The starting design is a nanobody of 124 residues that rests all three of its binding loops, the CDRs, on a mostly helical face of its target, a RelE/ParE family toxin from a type II toxin-antitoxin system of Oxalobacteraceae.

Target sequence: MARQIIWSDSATEDIEAIADRIAQDSQSNASRVVKKILAVADDLDRFPHLGAVVPEANDANLRQRIVFHYRLIYRIELDTINILAVIHARRRLRNR

Starting design: QVQLQESGGGLVQPGGSLRLSCAASGFALSVYDMSWVRQAPGEGREWVSGIIEDEGRTDYADSVKGRFTIARDNVKNTLYLLMDSLKSDDTAVYYCAKMHIVARTFSVEDVSSWGQGTQVTVSS

The predicted pose of the binder on its target:
Amino acid sequence: MARQIIWSDSATEDIEAIADRIAQDSQSNASRVVKKILAVADDLDRFPHLGAVVPEANDANLRQRIVFHYRLIYRIELDTINILAVIHARRRLRNR
Amino acid sequence: QVQLQESGGGLVQPGGSLRLSCAASGFALSVYDMSWVRQAPGEGREWVSGIIEDEGRTDYADSVKGRFTIARDNVKNTLYLLMDSLKSDDTAVYYCAKMHIVARTFSVEDVSSWGQGTQVTVSS
């Protein structure tokens, strides 16, 4: 059965901040980055384990995909895939 | 701060035309899905038209299809609704709506920011 993709408020705020920041320099690049992040997120229900386990976490269901310079971080649950954060690839997921 | 300010409403006779404008500030309009939503007296909010960020595709409620055109100007950061062949049924307050960036539909529950609205009255 397909899992529902759910964006947390925090992850929604992350991607909006990314989009708005990029758009200050290039509206077309902001659109391209957002489109790719959302497309990768939409595909998670088909192959939820395609993302790598988050290396700093001790949880096999906490996964990530790299999209451009960003980590799309999500958790696989029984009926849902919860998008938890979109952070720059050089940042660690430690105190979130 | 996100702000949406509608203008261009007014009183018009049946068969007439109006152009509504929505000036956006605090965000780049081209990055988000945007919509027009209307509310007639005593009724709930009814989605009218939307423009999808990706490739600028447009969609319309059946009640306005062929008569209304949604458009945007990314340089002016302004959304438009061109309304032709107006009918009394089109009388409503018209709202500009910014959709959440993760929204998958134009459901009113997925609106992140609303304008204050502009009144359109179609009366003989």

All structures and binding effects here are computed predictions, not experimental results. Residues are numbered sequentially along each chain, without an antibody numbering scheme.

In the binder's CDR1, Ala28 and Ser30 meet target Gln27, while Tyr32 lies against target Glu16 and Asp20. In CDR2, Glu53 hydrogen-bonds to target Ser31, and Asp54 forms a salt bridge with target Lys35. CDR3 sets Ile101 against target Glu16 and Val34, sets Val102 against target Trp7 and Thr12, and pairs Arg104 with target Asp42. Every swap is made in the binder, and each design is compared with the baseline, the best design so far.

## Histidine at 104

Does swapping Arg104 to His raise predicted binding? It doesn't; it lowers it. Arginine forms a salt bridge with target Asp42, and histidine, shorter and mostly uncharged, probably cannot replace it. The variant has no reliable modelled pose to confirm this, and the baseline stays.

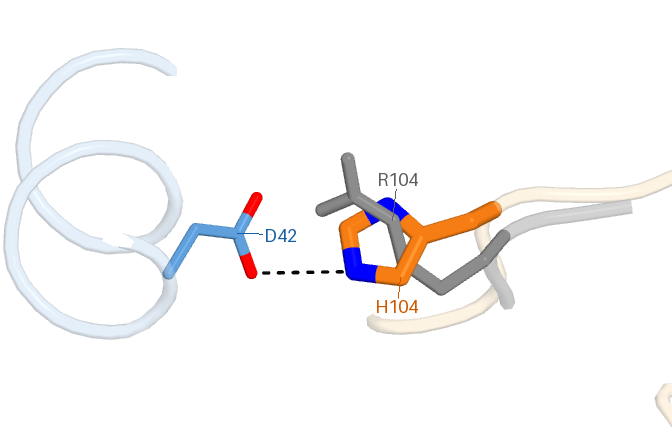
Arg104 to His near target Asp42, with the old side chain in gray, the new one in orange and target residues in blue. In every panel, a dashed line is a polar contact in that particular model; the text follows the consensus of the predictions, so the two can differ.

## Rings at 30 and 101

Would you expect Ser30 to Tyr, together with Ile101 to Phe, to loosen the modelled hold? Yes, it loosens greatly. Ser30 hydrogen-bonds to target Gln27, and Ile101 fits against target Glu16 and Val34. Large rings may crowd either site, but the new pose is uncertain and neither swap can be blamed alone.

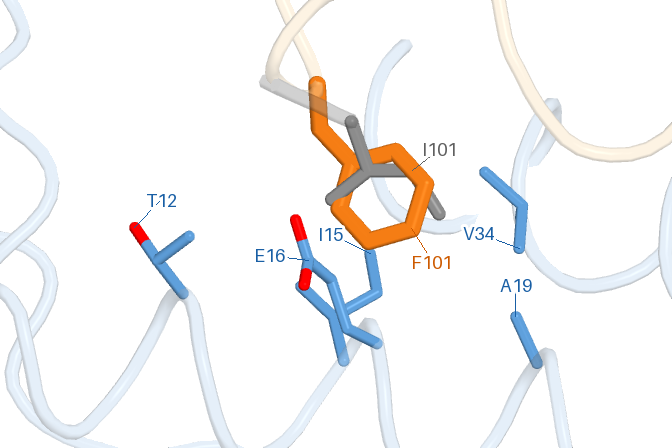
Ile101 to Phe, laid onto the earlier design's pose, among target Thr12, Ile15, Glu16, Ala19 and Val34.

## Threonine at 30

Relative to the baseline, is the Ser30 to Thr design a tighter or a looser binder? Neither; predicted affinity is about the same. Both side chains carry a hydroxyl, and the hydrogen bond to target Gln27 survives. The extra methyl seems to add little, so serine stays.

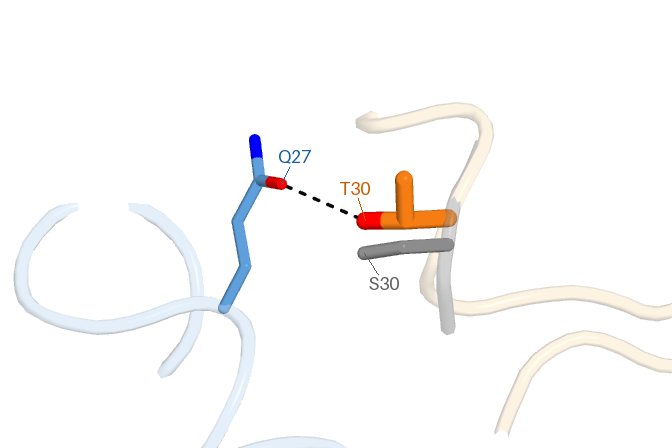
Ser30 to Thr beside target Gln27.

## Alanine at 100, methionine at 102

Does combining His100 to Ala with Val102 to Met help or hurt? It hurts predicted binding badly. His100 only grazes target Glu16, whereas Val102 sits against target Trp7 and Thr12. Methionine may be too long for that spot, but with paired swaps and no dependable pose, the cause remains open.

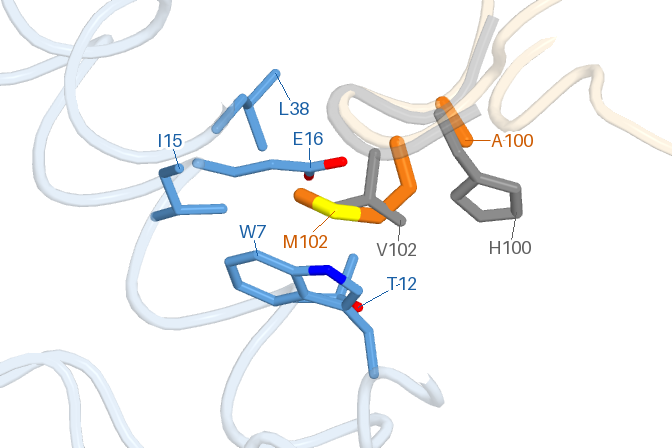
Val102 to Met and His100 to Ala, with target Trp7, Thr12, Ile15, Glu16 and Leu38.

## Charges at 98 and 104

Can you say whether Lys98 to Glu, with Arg104 to Lys, raises binding? It doesn't; computed binding falls steeply, and the binder cannot be placed with confidence. In the baseline, Lys98 lies just within reach of target Glu16, so a glutamate there could be repelled. Lysine at 104 keeps the charge that pairs with target Asp42, though this design cannot separate the two effects.

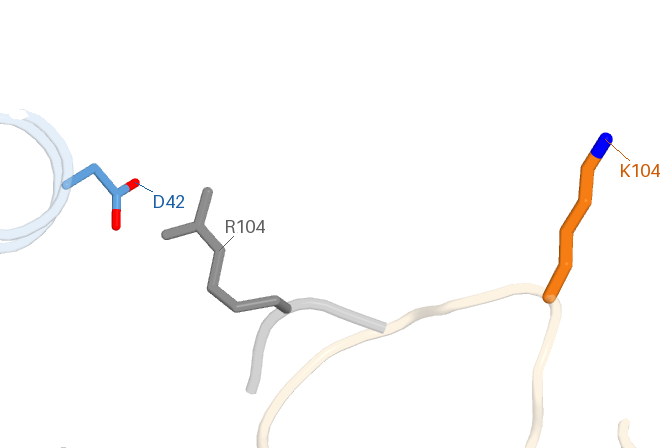
Arg104 to Lys, laid onto the earlier design's pose, near target Asp42.

## Asparagine at 30

Should Ser30 to Asn loosen the binder's hold? Yes, the predicted hold loosens. Asparagine can form hydrogen bonds, but its amide is bulkier than the hydroxyl that serine or threonine offers target Gln27. The site may prefer a small hydroxyl side chain, although the new contacts are uncertain. The starting design remains the baseline.

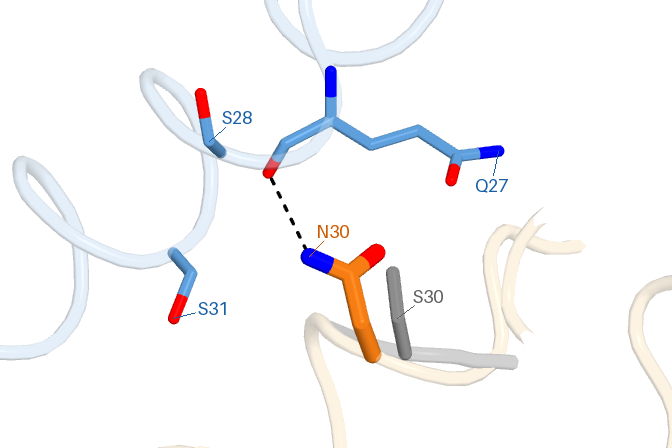
Ser30 to Asn beside target Gln27, Ser28 and Ser31.

## Phenylalanine at 53

Is the Glu53 to Phe design a tighter or a looser binder than the baseline? Tighter, by prediction. Glutamate's hydrogen bond to target Ser31 gives way to a ring lying across target Ser31, Val34 and Lys35, and binder Ile101 gains contact with target Ile15.

Valine and the hydrocarbon stem of lysine offer a greasy patch on the helix, and covering it is probably worth more than the polar bond. Phe53 is carried forward in the new baseline.

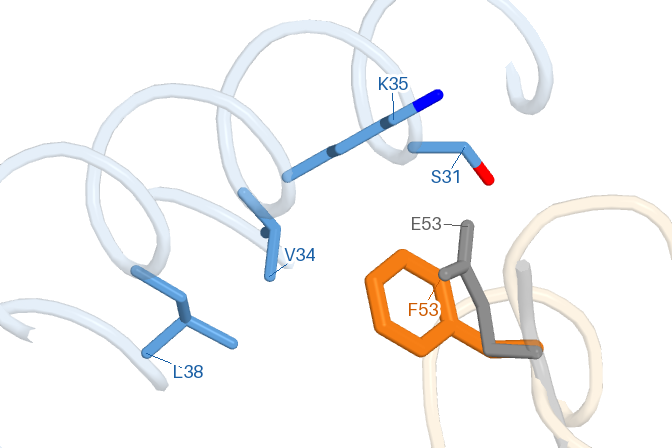
Glu53 to Phe, with target Ser31, Val34, Lys35 and Leu38.

## Asparagine at 32

Does Tyr32 to Asn help or hurt? It hurts modelled binding severely. Tyrosine leans on target Glu16 and hydrogen-bonds to target Asp20, while asparagine, apparently too short, makes no lasting contact. Binder Ser30 also trades its hydrogen bond to target Gln27 for simple packing. New contacts from binder Val31 to target Ala19 and Val34 do not make up the loss.

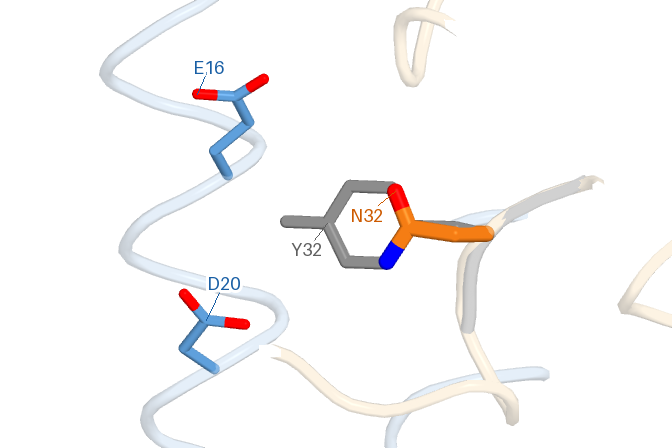
Tyr32 to Asn near target Glu16 and Asp20.

## Phenylalanine at 31

Does Val31 to Phe raise binding? It doesn't; predicted binding drops sharply. Valine rests on target Ala30, whose tiny side chain lets a partner come close to the helix. There may be no room for a ring, though the variant gives no trustworthy pose. Valine stays.

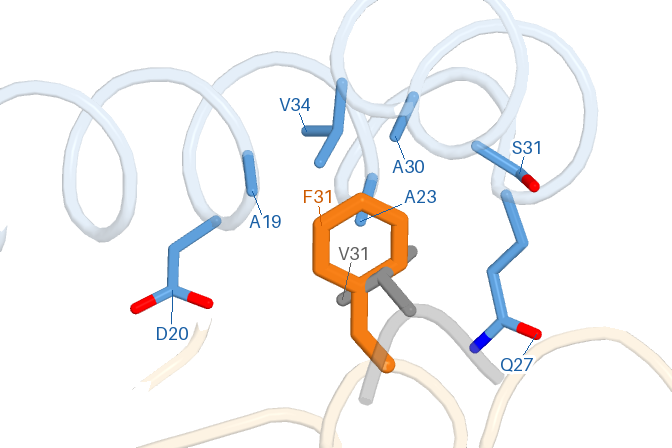
Val31 to Phe among target Ala19, Asp20, Ala23, Gln27, Ala30, Ser31 and Val34.

## Lysine at 100

Would you expect His100 to Lys to loosen the hold? No, it tightens the computed hold. Like histidine, lysine only brushes target Glu16, but nearby binder Lys98 now forms a salt bridge with that glutamate. The benefit may therefore be indirect, arising from how the loop settles. This design becomes the baseline.

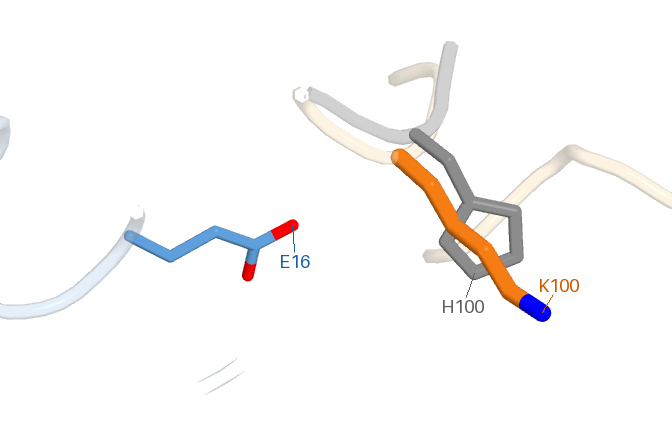
His100 to Lys near target Glu16.

## Lysine at 52, serine at 100

With Ile52 to Lys and Lys100 to Ser, is the binder tighter or looser than the baseline? It is predicted to be tighter. Position 52 has no persistent target contact before or after, and position 100 exchanges a faint touch on target Glu16 for one on target Thr12.

Elsewhere, binder Glu55 gains a salt bridge with target Lys35, while binder Ile101 loses its backbone hydrogen bond to target Glu16. The new bridge may explain the gain, but neither swap can claim it alone. Both are carried forward.

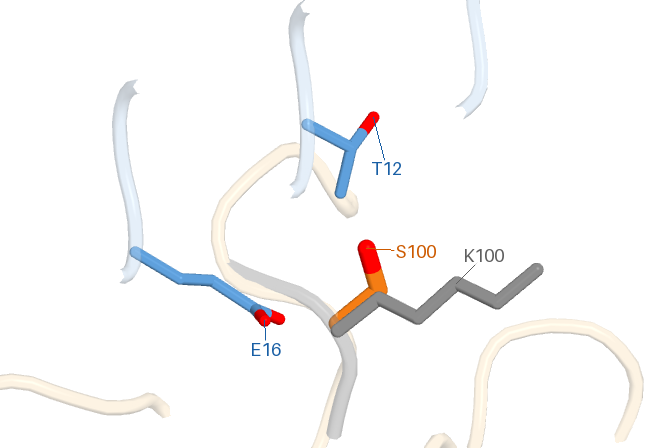
Lys100 to Ser near target Thr12 and Glu16.

## Lysine at 104

Does Arg104 to Lys, on its own, help or hurt? Neither; modelled binding is about level, and arginine stays. Lysine preserves the salt bridge with target Asp42, so a long, positive side chain seems sufficient. This points to Lys98 to Glu as the trouble in the earlier pair, although the baseline has since changed.

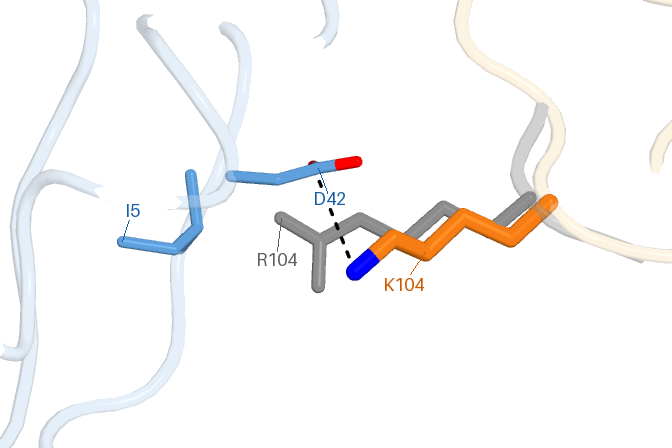
Arg104 to Lys, with target Ile5 and Asp42.

## Glutamine at 102

Can you say whether Val102 to Gln raises predicted binding? It doesn't; it lowers it. Both residues lie against target Trp7 and Thr12, so the contacts alone do not explain the loss. Plausibly, a polar, flexible amide pays more to leave water and settle beside tryptophan than a compact hydrocarbon does.

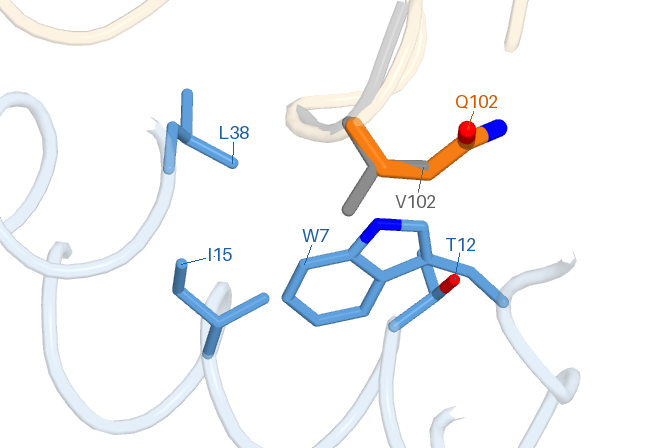
Val102 to Gln among target Trp7, Thr12, Ile15 and Leu38.

## Histidine at 32

Would Tyr32 to His loosen the binder's grip? Yes, the modelled grip loosens. The smaller ring still meets target Glu16 but loses both the packing and the hydrogen bond with target Asp20. Binder Ala28 picks up a backbone hydrogen bond to Asp20, while binder Ser30 loses its bond to target Gln27. As with asparagine, tyrosine's reach appears hard to replace.

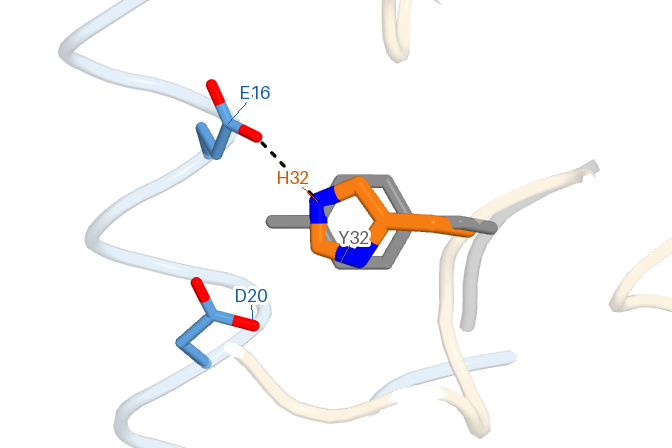
Tyr32 to His near target Glu16 and Asp20.

## Glutamine at 53, histidine at 101

Do Phe53 to Gln and Ile101 to His make a tighter or a looser binder? Far looser, in the prediction. Glutamine hydrogen-bonds to target Ser31 but gives up the ring's packing along the helix. Histidine keeps contact with target Glu16 and Val34 but loses target Ile15. Each swap removes nonpolar contact, so both may contribute.

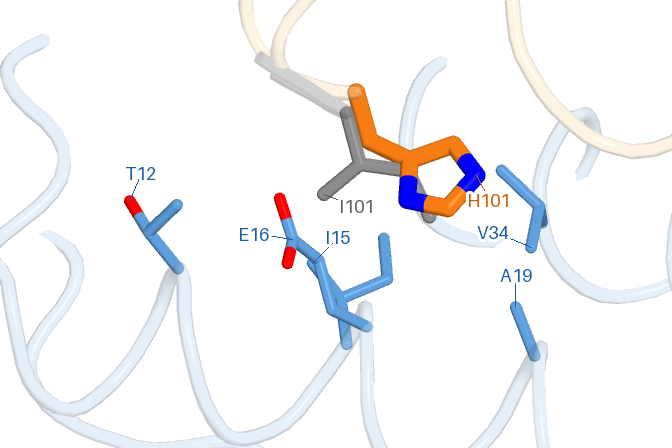
Ile101 to His among target Thr12, Ile15, Glu16, Ala19 and Val34.

## Tryptophan at 53, threonine at 102

Does Phe53 to Trp, paired with Val102 to Thr, help or hurt? It hurts computed binding greatly. Both positions keep their target partners, yet target Lys35 loses its packing with binder Asp54 and its salt bridge with binder Glu55. The larger ring may displace those neighbours, and threonine's hydroxyl may suit target Trp7 poorly; their shares are unknown.

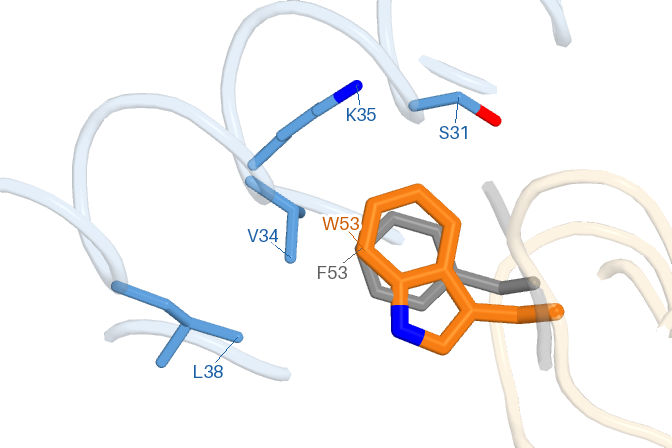
Phe53 to Trp, with target Ser31, Val34, Lys35 and Leu38.

## Glycine at 100

Does Ser100 to Gly raise binding? It doesn't; expected binding falls. Serine's light touch on target Thr12 disappears, and binder Tyr32 no longer rests against target Asp20, although packing appears elsewhere, including binder Arg104 on target Leu38. These mixed changes give no clear explanation. Glycine may leave the loop too flexible.

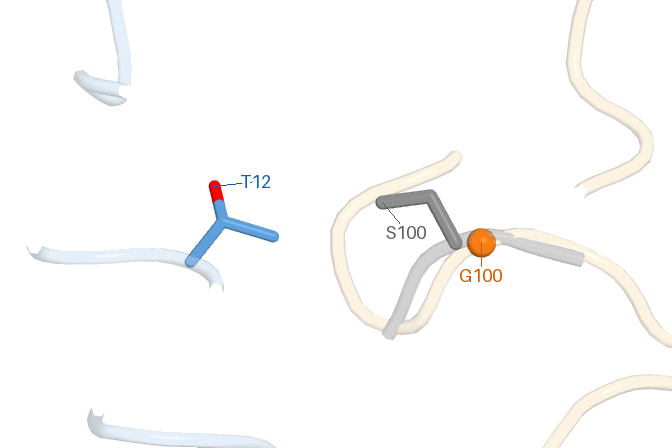
Ser100 to Gly near target Thr12.

## Position 31 revisited

On the present baseline, would you expect Val31 to Phe to loosen the hold? Yes, the predicted hold is again far looser. Where valine meets target Ala30, the ring also touches target Ala19, Ala23, Gln27 and Ser31. However, binder Tyr32 loses its packing on target Asp20, binder Phe53 leaves target Val34, and binder Glu55 loses its bridge to target Lys35. The ring seems to act as a wedge, gaining contacts at its neighbours' expense.

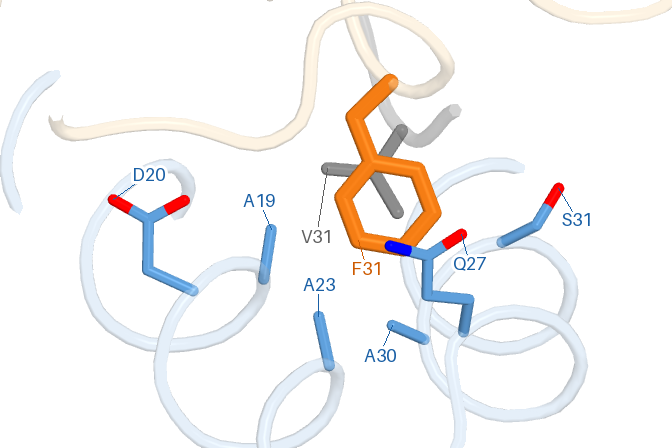
Val31 to Phe among target Ala19, Asp20, Ala23, Gln27, Ala30 and Ser31.

## What this target wants

The best design of the series differs from the start by Ile52 to Lys, Glu53 to Phe and His100 to Ser, and it is predicted to bind far better.

Its sequence: QVQLQESGGGLVQPGGSLRLSCAASGFALSVYDMSWVRQAPGEGREWVSGIKFDEGRTDYADSVKGRFTIARDNVKNTLYLLMDSLKSDDTAVYYCAKMSIVARTFSVEDVSSWGQGTQVTVSS

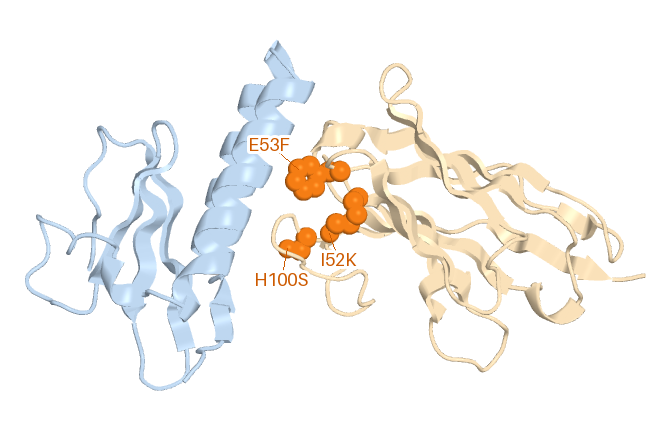
The whole final complex, with the target in pale blue, the binder in pale orange and the side chains that differ from the start as orange spheres.

In this confidently modelled interface, the predictions favor nonpolar side chains of fitting size: binder Phe53 across target Ser31, Val34 and Lys35, binder Ile101 against target Ile15, Glu16 and Val34, and binder Val102 against target Trp7 and Thr12. In CDR1 they favor a small hydroxyl side chain at 30 for target Gln27, a compact valine at 31 for target Ala30, and a tyrosine at 32 that spans target Glu16 and Asp20.

They also favor complementary charges, with binder Asp54 and Glu55 facing target Lys35, binder Lys98 facing target Glu16, and arginine or lysine at 104 facing target Asp42. Binder Lys52 and Ser100 are favored as a pair despite hardly meeting the target, so residues that support the loops deserve attention too.

The predictions argue against a bulky ring at 31, shorter side chains at 32, amides at 30 or 102, glycine at 100 and histidine at 104. Less certainly, because the evidence comes from paired swaps, they discourage reversing the charge at 98 or replacing Phe53 or Ile101 with something larger or more polar. Above all, they favor side chains that fill their own space while leaving their neighbours' contacts intact.